# Designing a minibinder against a Fis family transcriptional regulator

The target was a Fis family transcriptional regulator from Burkholderia sp. 8Y, possibly a single domain of the full protein.

Target sequence: MLLPLPIETASKMSLAIHIALAACRREGSGTAYQFNELLRVLYMTLFLQENGFGALPLELYARAEKNLNGCLSRGKQGDHWFIDAETAAVLEQVLRLHDEQLRRITNRDLTAARERLEGFIKSARVSPLPDEVRLAVLEVQANSRPS

The binder was a helical protein of 71 residues.

Starting design: MKKKKKEEDELLKEIEKILKRQIEKYGKDINPEELLKEFKEFVTELMKIVGLESPEMKEKVQELLKKLFGQ

Modelled complex:
Amino acid sequence: MLLPLPIETASKMSLAIHIALAACRREGSGTAYQFNELLRVLYMTLFLQENGFGALPLELYARAEKNLNGCLSRGKQGDHWFIDAETAAVLEQVLRLHDEQLRRITNRDLTAARERLEGFIKSARVSPLPDEVRLAVLEVQANSRPS
Amino acid sequence: MKKKKKEEDELLKEIEKILKRQIEKYGKDINPEELLKEFKEFVTELMKIVGLESPEMKEKVQELLKKLFGQ
């Protein structure tokens, strides 16, 4: 009935996300396009996880989101466009899960996640993550530098 | 300008790591000629994006691809 993605499609999608990460972790090479691609994949991975594919902690997604948004903000202000090794390691965990998702999901699963992403992009929301998870990640950062 | 030789070596190592994992995951299920075509497109696009597209890098990539596919 519902068939997995064609294996060649999954392979091409996997390579495309690895291009984006490889470009972004090299100083001077990432662009807004590649960083937005990484953010898109982060949210797609989350949506597929919520549909039953994977079990990464929500805090990991929140950390990746915060770091990517930070990189985008700095890039728009004229600073460099790359991610540091810590952020790259977090993103590699997400991308590993996404690779496993691509091998397991159907086209219906993928389409549903894409529709959720489009709905989020059109919304006024700043994140698809629960506010309490996002705030906990931000609060940990604030408490690590007592005033 | 930059430490271009070091950047080229690091990129080549990263490319090799990615392609070995792709072979591990997909090598049994995709025609080797089609997989090689996908790898060539991947490497070409990546080198262009990172600005390390040179005759020397192209030559090193060709040698890597031959090694990975046993040619």
């Amino acid at each position: 009935m519902l068939l997995p993605l064609p294996i060649e499609t999954a392979s091409k999608m996997s390579l495309a996300i690895h291009i984006a990460l490889a470009a972004c972790r090299r100083e001077g090479s990432g662009t807004a396009y590649q960083f937005n691609e990484l953010l898109r994949v982060l949210y797609m991975t989350l949506f597929l996880q919520e549909n039953g594919f994977g079990a990464l902690p929500l805090e990991l997604y929140a950390r990746a989101e915060k770091n990517l948004n930070g990189c985008l903000s700095r890039g728009k202000q004229g600073d460099h466009w790359f991610i540091d090794a810590e952020t790259a390691a977090v993103l590699e965990q997400v991308l590993r899960l996404h690779d496993e998702q691509l091998r397991r999901i159907t086209n219906r699963d993928l389409t549903a996640a894409r529709e959720r992403l489009e709905g989020f992009i059109k919304s006024a929301r700043v994140s698809p993550l629960p506010d309490e998870v996002r705030l906990a990640v931000l609060e940990v950062q604030a408490n690590s530098r007592p005033s | 300008m930059k430490k271009k030789k070091k950047e080229e070596d690091e990129l080549l190592k990263e490319i090799e790591k990615i392609l070995k994992r792709q072979i591990e995951k997909y090598g049994k299920d995709i025609n080797p000629e089609e997989l090689l075509k996908e790898f060539k497109e991947f490497v070409t696009e990546l080198m262009k994006i990172v600005g390390l597209e040179s005759p020397e890098m192209k030559e090193k990539v060709q040698e890597l691809l031959k090694k990975l596919f046993g040619q």

The site was mostly helical. It ran along the target from I7 through L15 and I19 to A23, and took in Q34, the loop residues R26 and S29, and a charged patch of R96, D99, E100 and R103. The binder faced it with its first two helices and the loop between them.

Every structure and binding outcome here came from computation, not measurement. Each mutant was built on, and compared with, the best design so far, called the incumbent.

## K37R

The binder's K37, in helix 2, had no lasting contact with the target. Replacing it with arginine was predicted to be harmless but no real help, so the incumbent stayed. R37 made no lasting contact either, and exchanging positive side chains away from the interface probably mattered little.

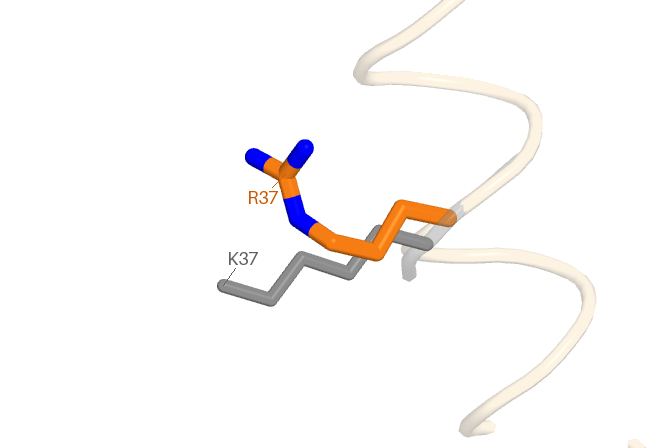
K37R, with the old side chain in gray and the new in orange; target residues, blue in the close-ups, are too distant to appear here. Throughout, dashed lines are the polar contacts of just the one model drawn; the description keeps to bonds found in a majority of the models.

## E45Q

E45, in binder helix 2, rested against the target's I19. With glutamine there, computed binding went down. Q45 still met I19, so the contacts did not explain the loss. The negative charge may have suited a site bordered by arginines.

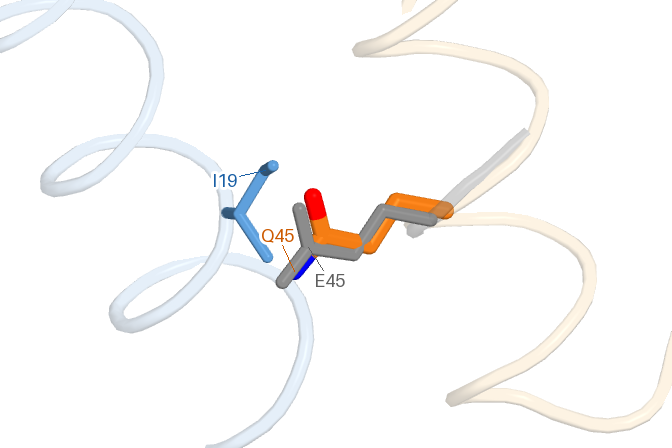
E45Q beside the target's I19.

## E7Q, I18Y and V50N

In binder helix 1, E7 formed a backbone hydrogen bond with the target's R26, and I18 lay against H18. V50, in helix 2, touched the target's R26 and S29. The triple mutant was strongly disfavored by the calculation. It could not be placed reliably on the target, so its contacts were unknown. The lost charge, the bulky tyrosine or the polar asparagine could each have contributed.

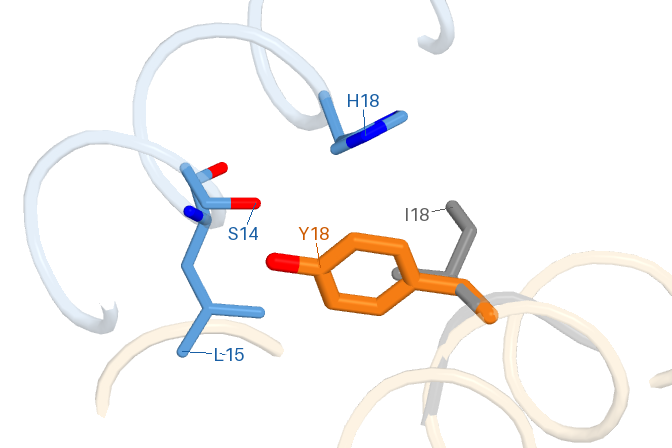
I18Y, with the mutant overlaid on the incumbent's pose, near the target's S14, L15 and H18.

## I30G, E45I and I49L

The binder's loop residue I30 covered the target's I7 and E8. In helix 2, E45 met I19, while I49 only grazed I19, A23, S29 and Q34. This mutant was predicted to bind far more weakly.

L49 settled against A23 and Q34, but G30 hardly reached its former partners and I45 had no stable contact. Glycine removes a side chain and loosens the backbone, a plausible cost, although the three mutations could not be judged separately.

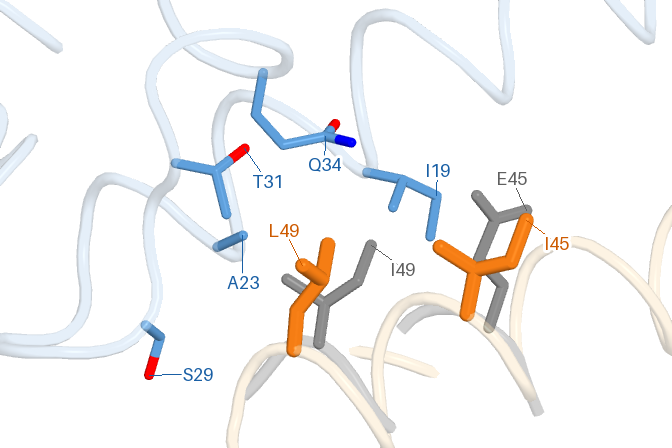
I49L and E45I among the target's I19, A23, S29, T31 and Q34.

## E38W

E38, in binder helix 2, hydrogen-bonded to the target's S11 and leaned on K12. Tryptophan was predicted to be very harmful. W38 touched E8 and K12 but lost the hydrogen bond, and the binder's F42 and E45 both left I19. The large ring probably displaced helix 2 as well as removing a polar link.

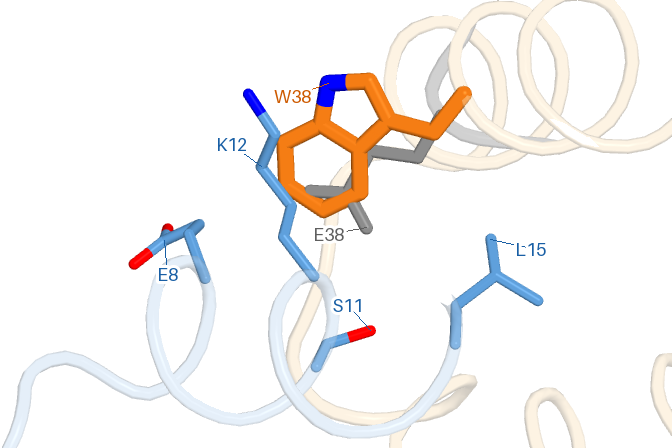
E38W near the target's E8, S11, K12 and L15.

## L46V

The binder's L46, in helix 2, sat against the target's A22. Computed binding fell sharply with valine, which touched I19 instead. A small alanine on the target leaves room for the binder to fill, and valine was probably too short to do so. Its branching close to the backbone also suits helices less well than leucine.

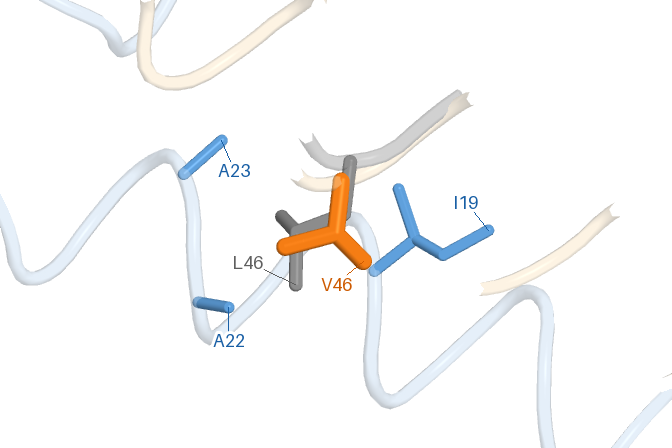
L46V with the target's I19, A22 and A23.

## E14Q

E14, in binder helix 1, also touched the target's A22. The glutamine mutant was inferior by the score, although that contact survived. Since the target's R25 and R26 lay nearby, lost electrostatic attraction was a likely reason.

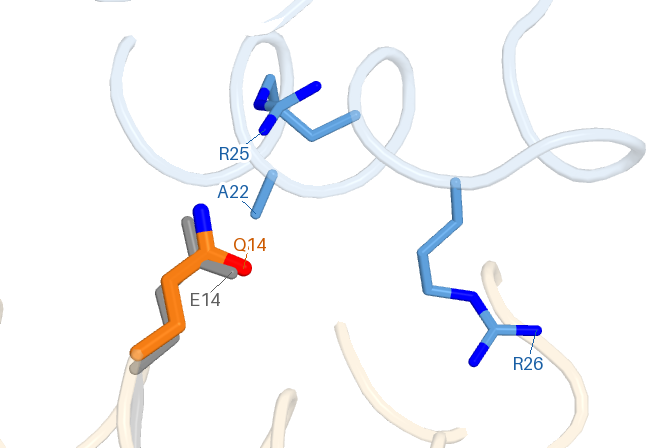
E14Q near the target's A22, R25 and R26.

## E10I

The binder's E10, in helix 1, just brushed the target's R26. The calculation disfavored isoleucine here. I10 found no stable partner, while the binder's E14 lost A22 and F39 lost L15. A new contact between binder R21 and target R96 apparently did not compensate. Even a lightly touching acid may have been useful beside an arginine.

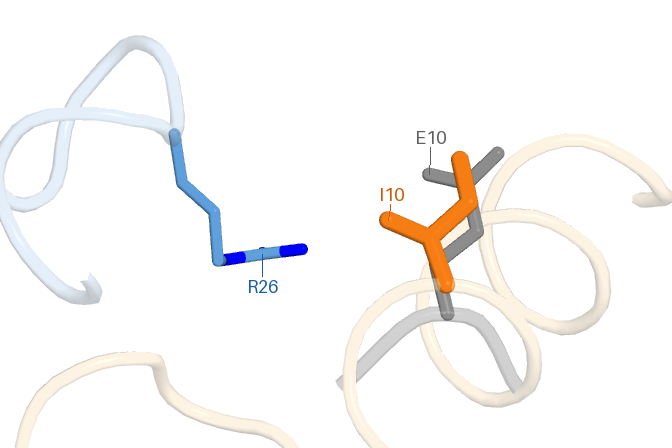
E10I and the target's R26.

## I30V

This mutation shortened the binder's I30, which lay over the target's I7 and E8, by one carbon. The mutant was predicted to bind much more weakly. V30 kept I7 but lost E8, and the binder's E14 again left A22. So large an effect from so small a change suggested that the loop needed a side chain with reach.

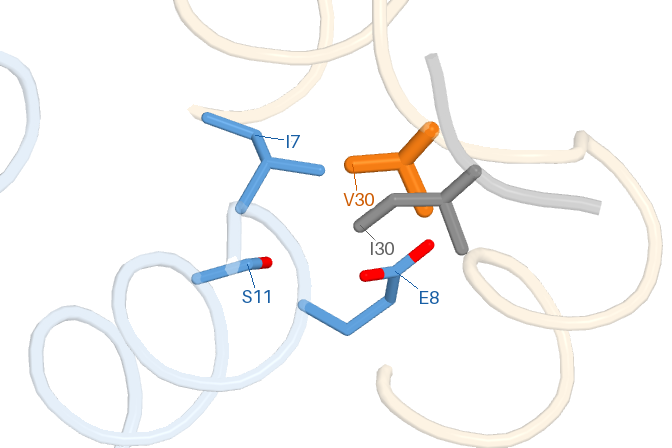
I30V beside the target's I7, E8 and S11.

## L11F

L11, in binder helix 1, lay against the target's R26. Phenylalanine was predicted to be harmful. F11 held no lasting contact, though the binder's Q22 gained a hydrogen bond to S11 and L46 reached A23. Leucine can nestle against an arginine's carbon chain, and the rigid ring may not have fitted the same space.

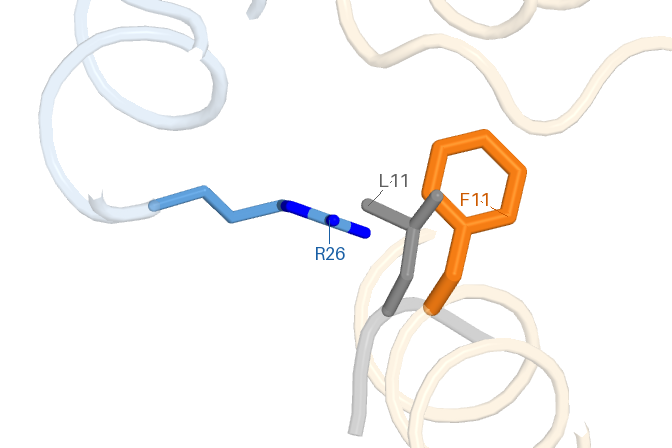
L11F and the target's R26.

## Y26F

The binder's Y26, in helix 1, contacted the target's I7, A10, S11 and R103. With its hydroxyl removed, computed binding went up, and Y26F became the incumbent.

F26 kept those partners and added S14 and D99. Nearby, the binder's Q22 gained a hydrogen bond to S11, E38 drew against S11, and D29 met I7. A buried hydroxyl is costly without a good hydrogen-bond partner, so the plain ring probably sat more comfortably in this pocket.

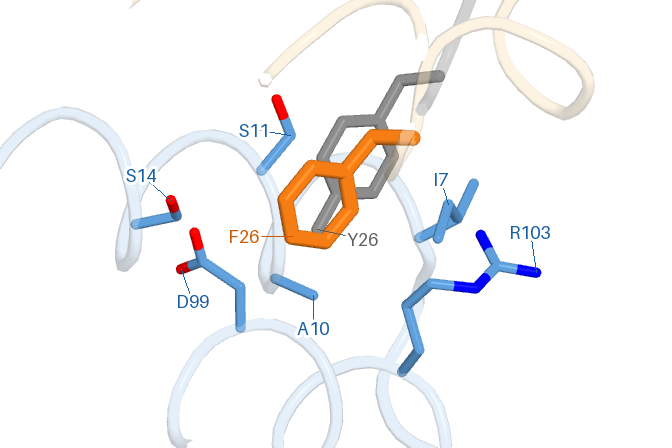
Y26F among the target's I7, A10, S11, S14, D99 and R103.

## D29E, I30M and P55K

The binder's D29, at the end of helix 1, touched the target's I7 and formed a salt bridge with R103. I30 covered I7 and E8, while P55, in helix 3, had no regular target contact. The triple mutant was predicted to bind more tightly, and all three mutations joined Y26F in the incumbent.

M30 reached S11 as well as I7 and E8. E29 only skimmed I7 and R103, K55 remained off the interface, and the binder's E38 lost some contacts. Methionine's length may have helped, as might removing a proline from a helix, but no mutant isolated either effect.

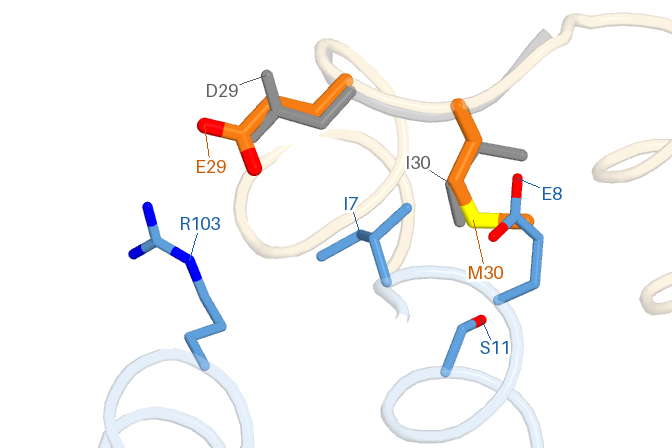
I30M and D29E near the target's I7, E8, S11 and R103.

## R21Q, F26D and L46F

The binder's R21, in helix 1, made glancing contact with the target's H18 and R96. F26 filled the pocket between I7 and R103, and L46 touched I19 and A22. Together, the mutations were far inferior by the score.

Q21 had no stable contact, and F46 added A23. D26 formed a hydrogen bond with S11 and a salt bridge with R103, but gave up the ring's broad packing. The binder's Q22 also lost its hydrogen bond to S14, and K25 traded E100 and R103 for D99. Emptying the pocket was a plausible cause, though the other mutations may have contributed.

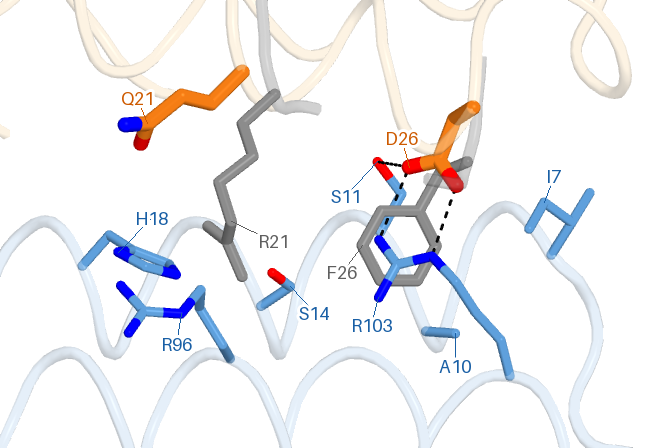
F26D and R21Q with the target's I7, A10, S11, S14, H18, R96 and R103.

## E45R

The binder's E45 still rested on the target's I19. Reversing its charge lowered computed binding. R45 kept that contact, as Q45 had, so packing again offered no explanation. Every replacement tried here removed the acid, which was consistent with a longer-range electrostatic role.

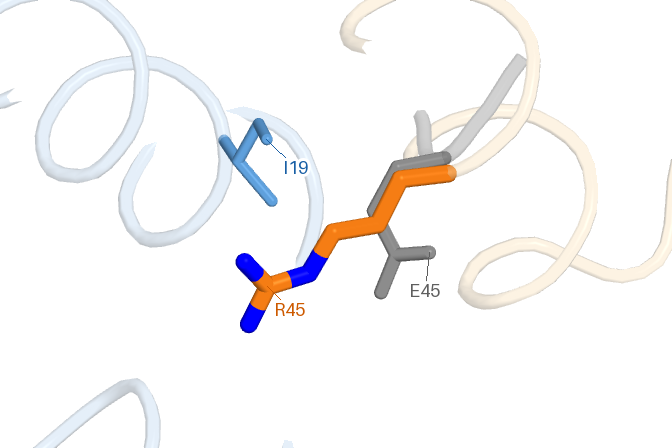
E45R beside the target's I19.

## I49R

In this incumbent, I49 of binder helix 2 lay against the target's Q34. Arginine was heavily disfavored by the calculation. R49 only grazed S29 and Q34, and gains elsewhere, binder E29 on I7 and V50 on S29, did not offset the change. A long, charged side chain probably fitted this edge less snugly than a compact hydrophobic one.

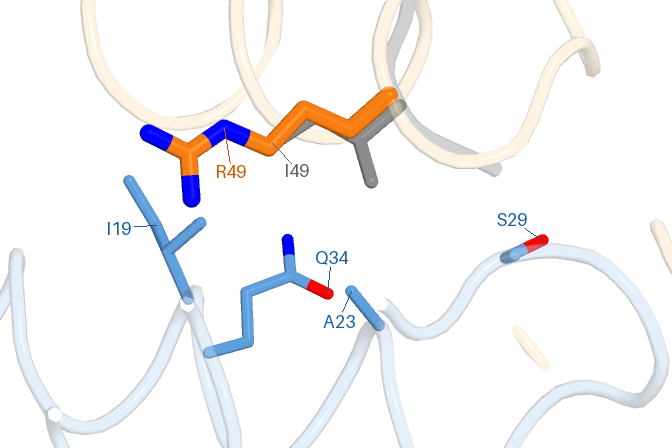
I49R near the target's I19, A23, S29 and Q34.

## E14D, I15L and E38L

The binder's E14 now formed salt bridges with the target's R25 and R26. Its neighbor I15 had no consistent target contact, and E38 hydrogen-bonded to S11 while touching K12. Computed binding dropped steeply for this mutant.

The shorter D14 kept R26 but lost R25, and L15 of the binder stayed off the interface. L38 retained K12 without the hydrogen bond, and binder E45 left I19. Both glutamates probably supplied useful reach and polarity, though their shares of the loss were unresolved.

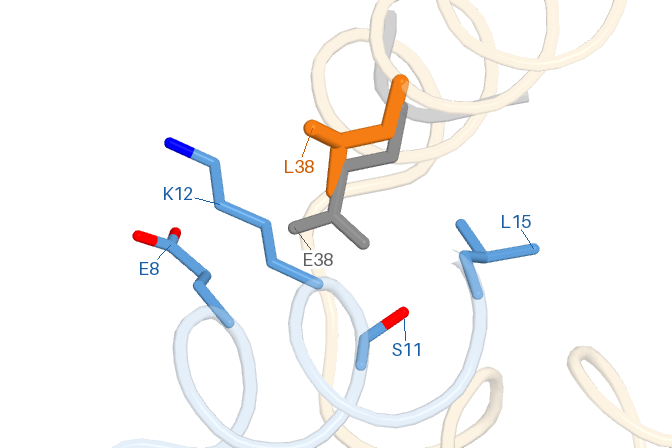
E38L near the target's E8, S11, K12 and L15.

## F26H

The binder's F26 contacted the target's I7, A10, S11, S14, D99 and R103. The histidine mutant was predicted to bind far more weakly. H26 held I7, S11 and R103 but lost the rest. Taken with tyrosine and aspartate, this suggested that the pocket preferred a full-sized, nonpolar ring.

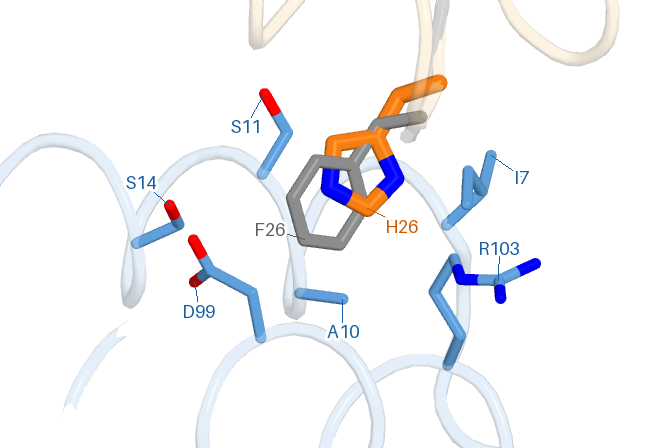
F26H among the target's I7, A10, S11, S14, D99 and R103.

## The resulting design

The best design carried Y26F, D29E, I30M and P55K. It was far superior to the starting design by the score, and its interface was modelled with confidence.

Final sequence: MKKKKKEEDELLKEIEKILKRQIEKFGKEMNPEELLKEFKEFVTELMKIVGLESKEMKEKVQELLKKLFGQ

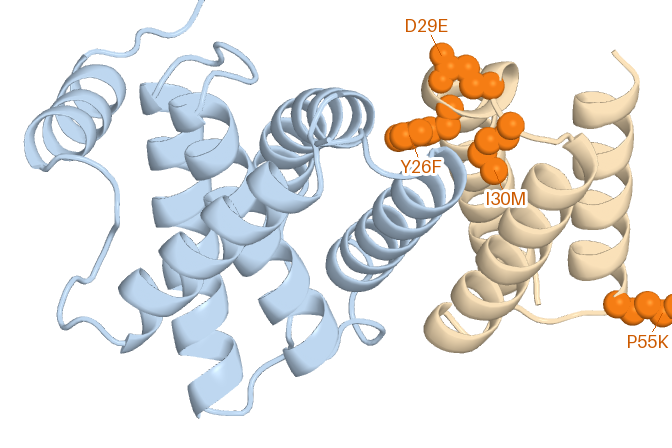
The final complex, with the target in pale blue, the binder in pale orange and the side chains that differ from the start as orange spheres.

## What this target wants from a binder

The predictions favored phenylalanine at binder position 26, in the pocket between the target's I7 and R103, with a long hydrophobic side chain at 30 covering I7 and E8. They also favored aliphatic residues farther along the site: L11 against the target's R26, L46 against I19 and A22, and I49 against Q34.

Glutamate was preferred at binder positions 10 and 14, near the target's R26, at 38, beside S11 and K12, and at 45, over I19. The binder's I18, Q22, K25, F39, F42 and V50 completed the modelled interface, but none was mutated alone.

The predictions argued against polar side chains at 26, shorter ones at 30 or 46, aromatic rings at 11 or 38, arginine at 49, and removal of those four acids.